A phenylalanine next to a leucine marks this site on the target, the protein-export chaperone SecB from Acinetobacter. Around it lies a surface built mostly from strands, with hydrophobic side chains set among charged ones. All structures and changes in binding described here are computed, not measured.

Target sequence: MNIQLTSTKTLFLKVQPPQDDSIEQEEKFSFDYQVEYPESIKNKFIIVIKSLIEHKSGYHLDTIFLAEFKIDSDINDEFKSSKFPFVNAPAIAYPFFRTFIASTLVNCGLEVMYLPSVNFEAMYKKKKENSV

Starting nanobody (VHH) sequence: EVQLVESGGGLVQPGGSLRLSCAASGSLRLIVAMAWYRQAPGKGRELVAGIGFFDRTNYADSVKGRFTISRDNAKNTLYLQMNSLRPEDTAVYYCAFEKLSLEELELYDYWGQGTLVTVSS

The two are predicted to dock like this:
């Protein structure tokens, strides 16, 4: 099975400055993703990444980042239940998302934040447990 | 398509409490945010409270400490607990859900019809 990242798109970005009662904050990165299958296209799927960054400056960044993938055949139920869309695809998408975040922070005049490594297999297991 | 129905509005005296409910039906898979808005007569619609990414809540300054937004995923219901009500809280209250559309790759807003809250002596 060959999956290929074909495009990325930032659907939503909100950059919010600190509030009046902001206290110096520890940095926090909240991250989740979903696998979605557009009904009109049979060989493509989308990784939807949602994130919240709580920057040490007090700024918050809310992001929806899309990564579009194609495969070399029509997507079937066997593919949809496999690890390819849930582990391999988000692992391929994540470096692009990290680069987008780093660029955004720099362009906002904020110190670059080191996003952590993500264990996508662990996230897959958690999503599988929660889907019942 | 998402359908939203508010309930729980009514007449209440200053200092009283009400709990609004917003029942959601339809596909909720790609819902990214939920909120309560209100519109007083002759005024624009304003955000009251929201639940955003990772259940982070936010409130208008005018309601902080008095109102609490919450949800029950099992019932697909959004709530607004309104305590210490004031006459200036009188408005039609609307719930709104924001959903990602895969067809258009856009965020799309869904609104309920509203429920009236009147706070007066």
């Amino acid at each position: 099975m060959n999956i290929q990242l074909t495009s990325t798109k930032t659907l939503f970005l909100k950059v919010q400055p600190p509030q009046d009662d902001s206290i110096e904050q520890e940095e926090k990165f909240s991250f989740d993703y979903q696998v979605e299958y557009p009904e009109s296209i049979k060989n493509k799927f989308i990784i939807v990444i949602k994130s919240l960054i709580e920057h040490k400056s007090g700024y918050h960044l809310d992001t929806i980042f899309l990564a579009e993938f194609k495969i070399d055949s029509d997507i079937n139920d066997e593919f949809k239940s496999s690890k390819f869309p849930f582990v391999n695809a988000p692992a391929i998408a994540y470096p692009f998302f990290r680069t987008f975040i780093a660029s955004t922070l720099v362009n906002c005049g904020l110190e670059v934040m080191y996003l952590p490594s993500v264990n996508f297999e662990a996230m897959y297991k958690k999503k599988k447990e929660n889907s019942v | 398509e998402v359908q939203l129905v508010e309930s729980g509005g009514g007449l209440v005296q200053p200092g009283g409490s009400l709990r609004l409910s917003c029942a959601a039906s339809g596909s909720l898979r790609l819902i990214v945010a939920m909120a309560w808005y209100r519109q007083a007569p002759g005024k624009g619609r304003e955000l009251v409270a929201g639940i955003g990414f990772f259940d982070r809540t936010n409130y208008a300054d005018s309601v902080k400490g008095r109102f609490t937004i919450s949800r029950d995923n099992a019932k697909n219901t959004l709530y607004l607990q309104m305590n210490s009500l004031r006459p200036e809280d009188t408005a039609v209250y609307y719930c709104a859900f924001e959903k990602l559309s895969l067809e258009e790759l856009e965020l799309y807003d869904y609104w309920g019809q509203g429920t009236l809250v009147t706070v007066s002596s």

That phenylalanine, target F12, initially meets binder F53 in CDR2 and L107 in CDR3. Binder F54 lies across two other target strands, and in CDR1 binder R29 forms a salt bridge with target E36. Every mutation is in the binder, and each variant is made from and compared with the template, the best design so far.

F54Q, in CDR2, is predicted to leave binding about the same. The ring covers target S30, F31, D32, K50, S51 and L52, whereas glutamine only grazes S30. Binder F53 leaves target F12 and picks up F31, D32 and S51, so the neighboring ring may be compensating. The starting design remains the template.

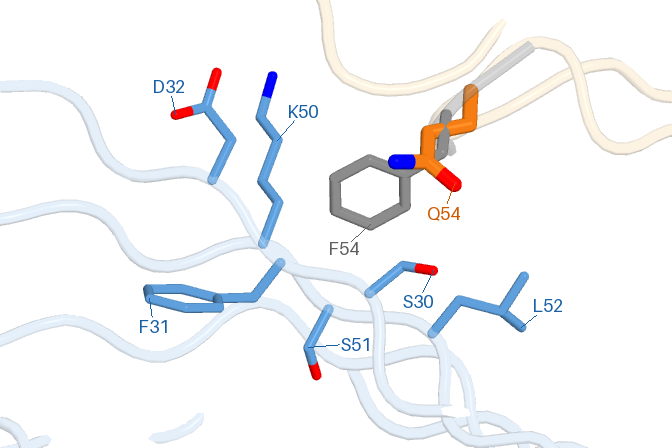
F54Q, with the old side chain in gray, the new one in orange, and target S30, F31, D32, K50, S51 and L52 in blue. These views use one predicted model apiece and draw its polar contacts as dashes; a bond that most other predictions lack is treated as absent in the text.

N58D/L102I is predicted to improve binding and becomes the template. In CDR3, isoleucine keeps the leucine's contact with target E36 and also reaches I46, a suitable hydrophobic partner. Binder position 58, in CDR2, has no stable contact before or after. The added packing is a plausible cause, though neither mutation is tested alone.

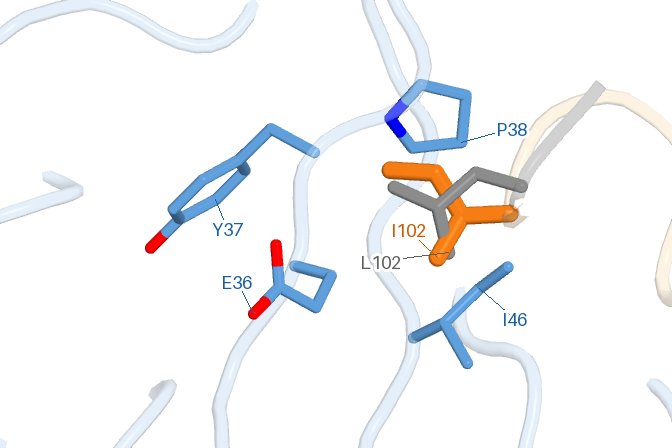
L102I beside target E36, Y37, P38 and I46.

R29P/F54I/L100Y/E103D is predicted to impair binding severely. The variant cannot be placed reliably, so only the old contacts are known. In the template, binder R29 pairs with target E36, F54 covers its patch, and L100 rests on target L11 and V48. Binder E103, in CDR3, hydrogen-bonds to the target loop at E39 and S40. Proline cannot keep the salt bridge, and the shorter aspartate may miss the loop.

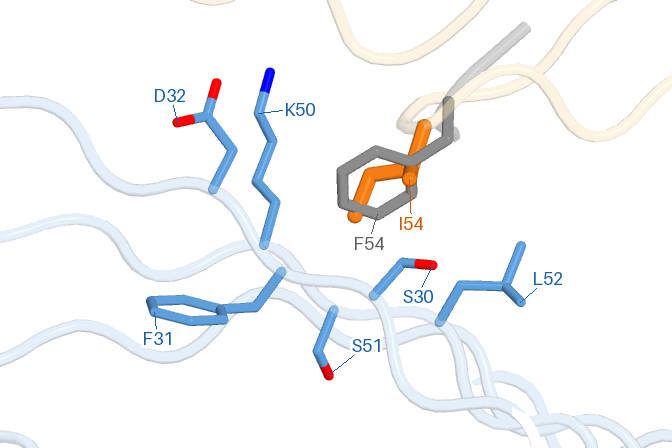
F54I with target S30 to D32 and K50 to L52.

L105N, in CDR3, is predicted to impair binding. Leucine lies against target L66 and makes a backbone hydrogen bond to target K9. Asparagine keeps neither interaction and merely brushes K9, L11 and L66. A small polar amide is probably a poor partner for these target leucines.

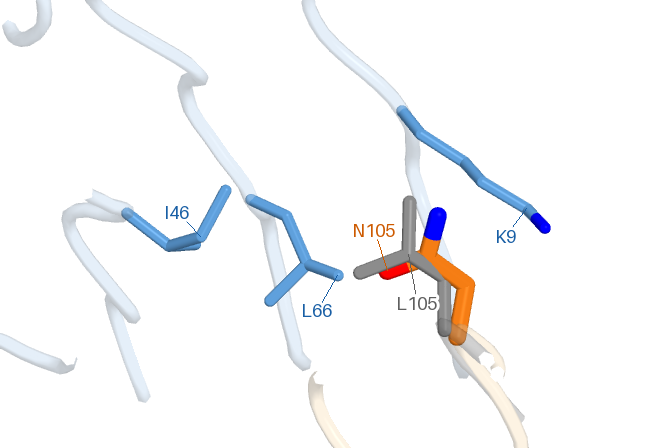
L105N near target K9, I46 and L66.

For L30T/I102S/L105N/L107V, binding is predicted to be greatly impaired, and no dependable bound structure emerges. The original side chains all touch the target: binder L30 at E36, I102 at E36 and I46, L105 at L66, and L107 at L11, F12 and I64. Each replacement is smaller or more polar, which suggests a cumulative loss of hydrophobic surface.

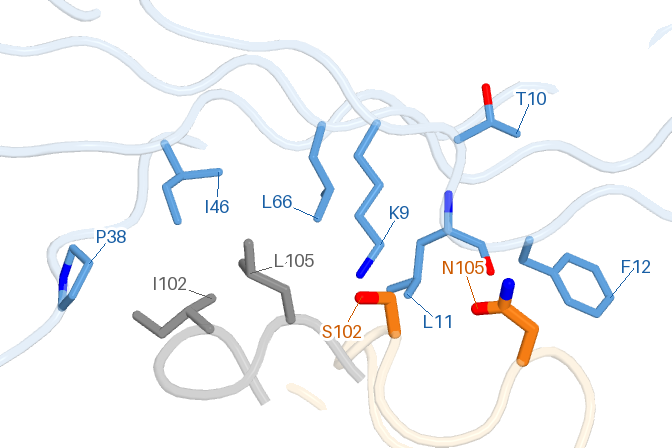
I102S and L105N, with the variant laid onto the template's pose, near target K9, L11, P38, I46 and L66.

R56K/E103M is predicted to impair binding. In CDR2, lysine preserves the arginine's salt bridge to target D62, hydrogen bond to H60 and packing with L52. Methionine still touches target P38 and E39 but gives up the glutamate's hydrogen bonds to the E39 and S40 backbone and the S40 side chain. That loss looks the likelier cause.

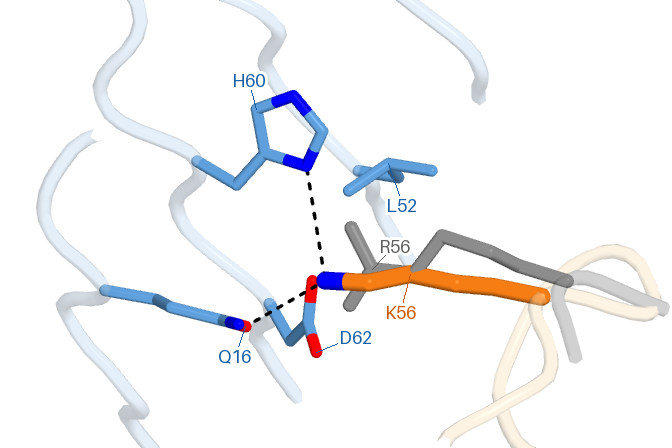
R56K among target Q16, L52, H60 and D62.

With L30V/V32I/F53L/F54E, predicted binding is sharply impaired. The CDR1 replacements still meet target E36 and I64. Binder L53 trades target F12 for K50, and binder L107 loses target I64. Glutamate at 54 retains only target S30 and L52 and brings a negative charge to a patch containing target D32. It may be the main liability, but its effect is not isolated.

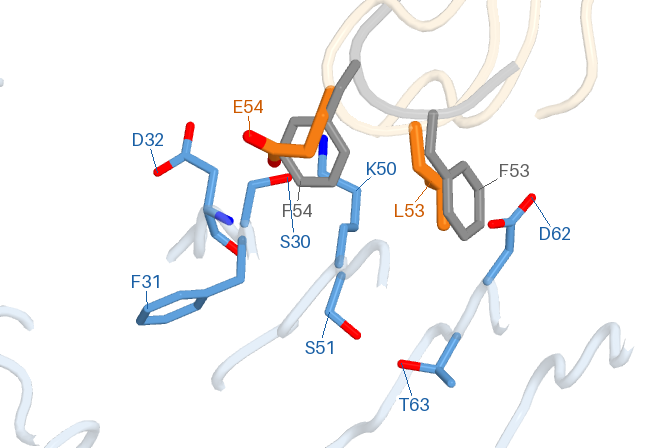
F53L and F54E with target S30, D32, K50, D62 and T63.

R56K alone leaves predicted binding essentially unchanged and is not carried forward. Lysine again pairs with target D62 and hydrogen-bonds to Q16 and H60, so either long, positive side chain seems to serve. By comparison, E103M is the probable source of the impairment in R56K/E103M.

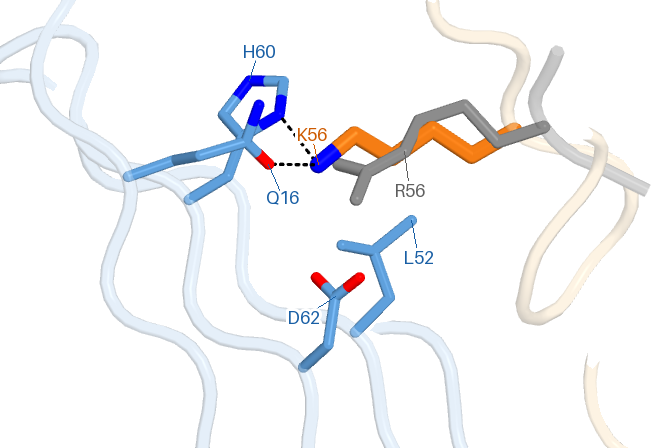
R56K facing target Q16, L52, H60 and D62.

V32D/F54Y/E103N/E106V is predicted to impair binding heavily. Aspartate at binder position 32 sets a charge against hydrophobic target I64. Tyrosine hydrogen-bonds to the target F31 backbone, but its packing shrinks to S30 and L52. Asparagine holds the target loop only through the E39 backbone, while position 106 skims target L11 with either residue. Several of these changes could contribute.

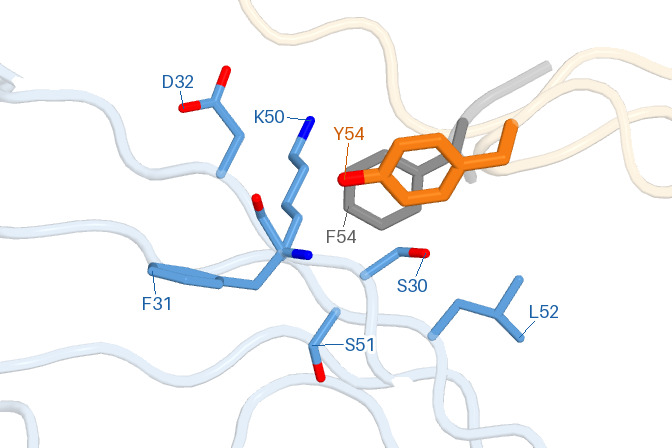
F54Y against target S30 to D32 and K50 to L52.

L30S/F53V/E103W/L105Y brings a large predicted impairment, with no trustworthy placement on the target. Serine and valine shrink side chains that meet target E36 and the F12 region, respectively. Tryptophan removes the carboxylate that bonds to the target loop, and tyrosine adds bulk where leucine meets target L66. Their separate effects cannot be resolved.

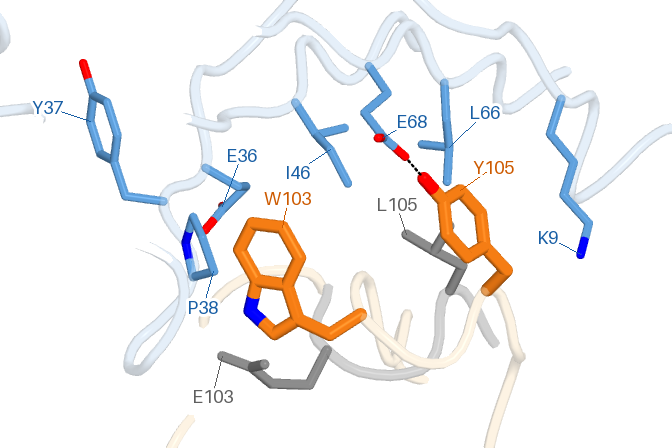
E103W and L105Y near target K9, P38, I46, L66 and E68.

F53L is predicted to improve binding and joins the template. Leucine keeps target D62 and I64, gives up F12 and T63, and gains K50, while binder L107 loses target I64. A smaller hydrophobic side chain may fit more comfortably here, although the contacts do not clearly explain the gain. The impairment in L30V/V32I/F53L/F54E therefore seems to depend on the other mutations.

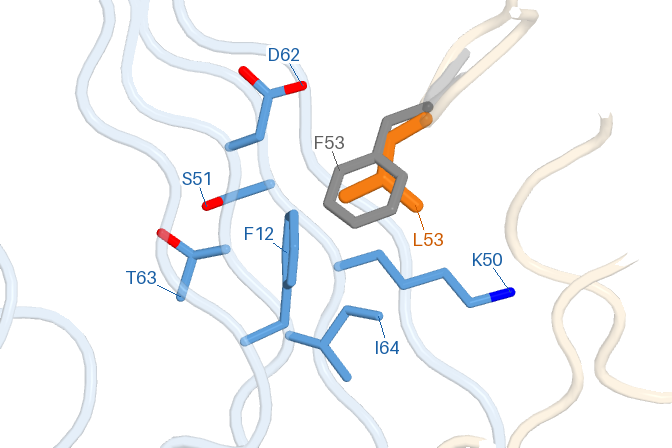
F53L with target F12, K50, S51, D62, T63 and I64.

L53I/F54L/L100Y/L105R is predicted to impair binding. Isoleucine exchanges target K50 for L52 and T63, and leucine at 54 covers the ring's patch except for target D32. Tyrosine keeps target L11 but swaps V48 for L66. Arginine gains a salt bridge to target E68 while losing the packing with I46 and L66 and the backbone bond to K9. The new charge pair apparently does not offset the other changes.

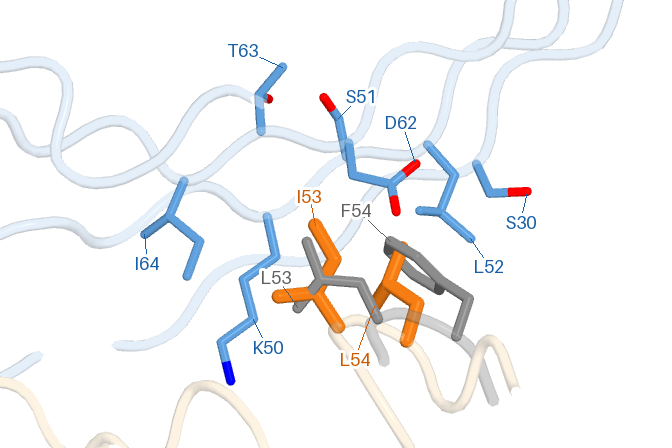
F54L and L53I beside target S30, K50, L52, D62 and I64.

L30P, in CDR1, impairs predicted binding. Leucine leans on target E36, whereas proline hardly reaches Q34 or E36. Lost packing or a more constrained loop backbone may be responsible. A salt bridge appears between binder E106 and target K9, but does not seem to make up the difference.

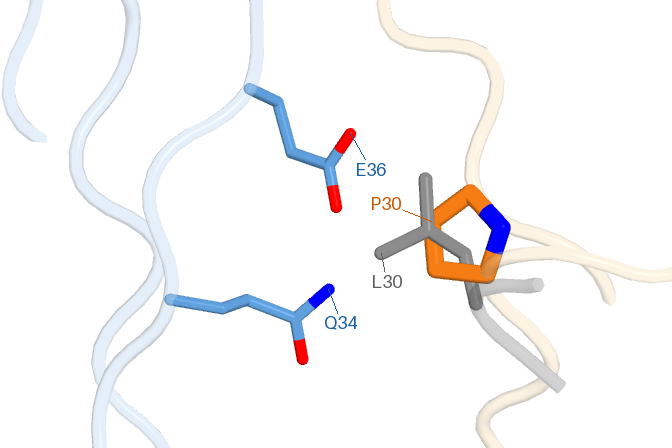
L30P next to target Q34 and E36.

F54S is predicted to impair binding drastically. Of the ring's whole patch, serine keeps only a faint touch on target L52, and binder R56 loses a hydrogen bond to target Q16. F54Q also vacates this patch yet is tolerated, but there the neighbor is binder F53. With leucine now at 53, there may be no side chain able to fill in, and serine is also smaller than glutamine.

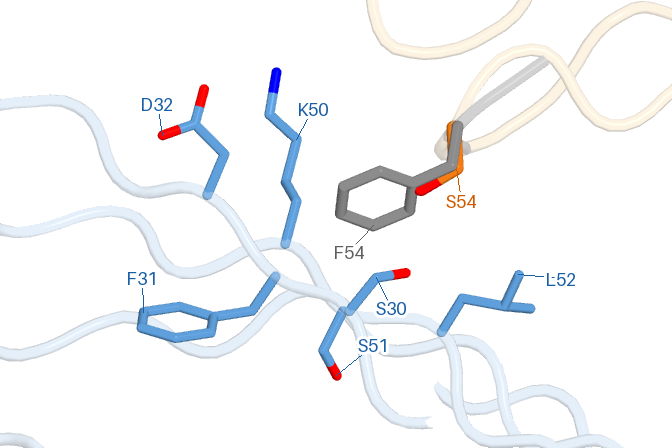
F54S with target S30, F31, D32, K50, S51 and L52.

E104R makes no appreciable difference to predicted binding, and the template stays as it is. Neither side chain at this CDR3 position has a lasting contact with the target, which probably explains why a charge reversal is tolerated right beside binder E103.

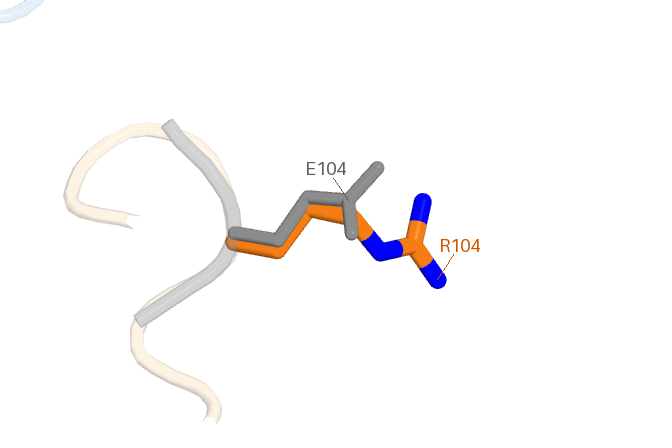
E104R, with no target residue close enough to be drawn.

T57I/L100I/L105R/Y108E is predicted to improve binding and becomes the template. Arginine pairs with target E68, and this time it also preserves the packing with I46 and L66 and the backbone bond to K9. Its long aliphatic stem can plausibly stand in for leucine, as asparagine cannot. Binder E106 gains a salt bridge to target K9, I100 keeps target L11 but loses V48, and L53 loses target D62. Binder positions 57 and 108 make no steady contact. The gain belongs to the set, since no mutation is isolated.

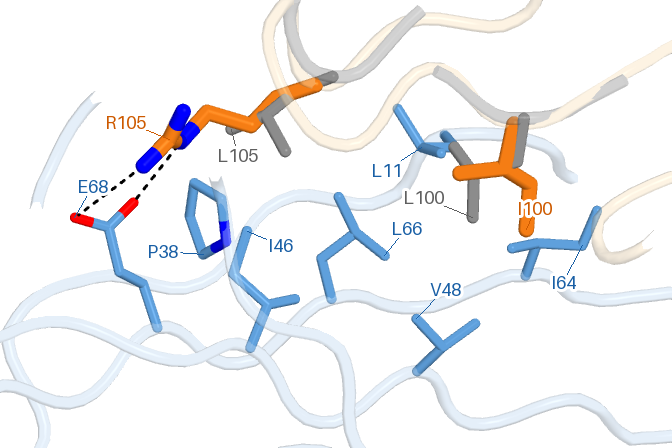
L105R and L100I among target L11, I46, V48, L66 and E68.

L30V/I100P is predicted to impair binding strongly. Valine meets target Q34 instead of E36, and proline nearly loses the isoleucine's contact with target L11. Binder R105 also leaves target I46, and the salt bridge from binder E106 to target K9 breaks. These wider losses suggest that proline distorts CDR3, although L30V may contribute.

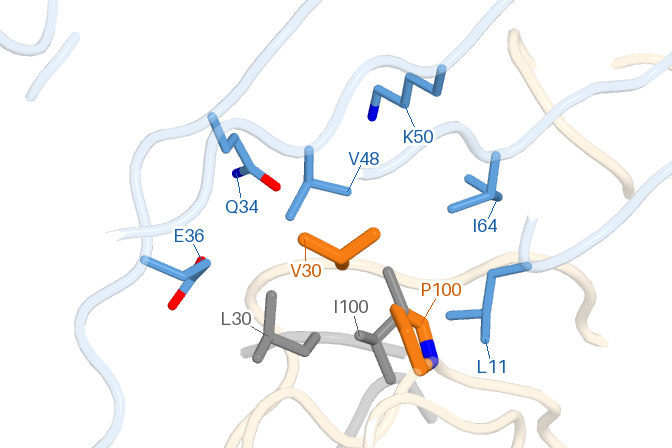
L30V and I100P near target L11, Q34, E36 and V48.

For L53A/D58E/I102L/L107F, the prediction is severely impaired binding. Alanine loses the leucine's hold on target K50 and I64. Binder D58 pairs with target K14 in this template, and glutamate does the same. Binder L102 adds target I46 and F107 adds target I64, while binder R105 loses I46 and E103 loses its packing with target E39. The gap at 53 is a likely cause, perhaps with some crowding in CDR3.

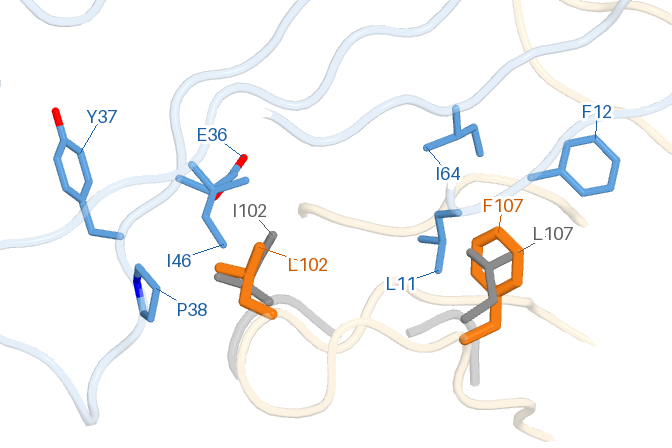
I102L and L107F with target L11, F12, E36, P38, I46 and I64.

The best design overall carries F53L/T57I/N58D/L100I/L102I/L105R/Y108E. It is predicted to bind far better than the starting nanobody, and its interface is modelled with confidence.

Final sequence: EVQLVESGGGLVQPGGSLRLSCAASGSLRLIVAMAWYRQAPGKGRELVAGIGLFDRIDYADSVKGRFTISRDNAKNTLYLQMNSLRPEDTAVYYCAFEKISIEERELEDYWGQGTLVTVSS

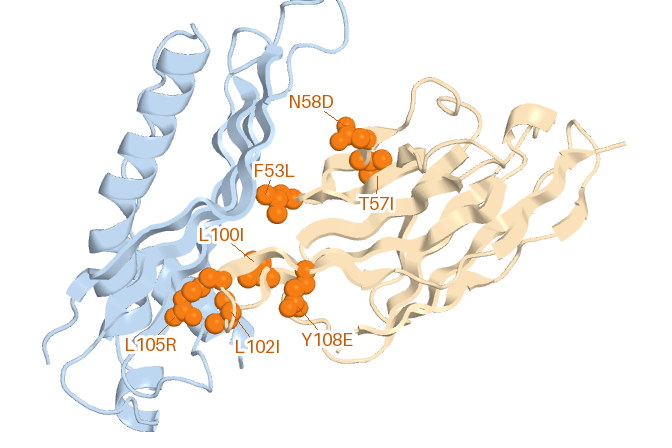
The whole final complex, with the target in pale blue, the binder in pale orange and the side chains that differ from the start as orange spheres.

The predictions favor a binder that covers the target's strands with hydrophobic side chains. In CDR2, that means phenylalanine at 54, spanning target S30 to D32 and K50 to L52, and leucine at 53, against target K50 and I64. Aliphatic residues complete the cover: binder L30 on target E36, V32 on I64, I100 on L11, I102 on E36 and P38, and L107 on L11 and F12.

Around this packing, the predictions favor matched polar groups. Binder E103 hydrogen-bonds to the target loop at E39 and S40 despite the nearby like charge, and arginine or lysine at 56 pairs with target D62. Position 105 suits a side chain that can lie on target L66, either leucine or an arginine that also reaches target E68. Binder R29, D58 and E106 pair with target E36, K14 and K9, respectively, though none is tested alone. Position 104 tolerates either charge.

The clearest things to avoid are serine at 54 beside L53, asparagine at 105, proline at 30 and the loss of hydrogen bonding at 103. Alanine at 53, proline at 29 or 100, and acidic residues at 32 or 54 also look unfavorable in the predictions, but that evidence comes only from combined mutations.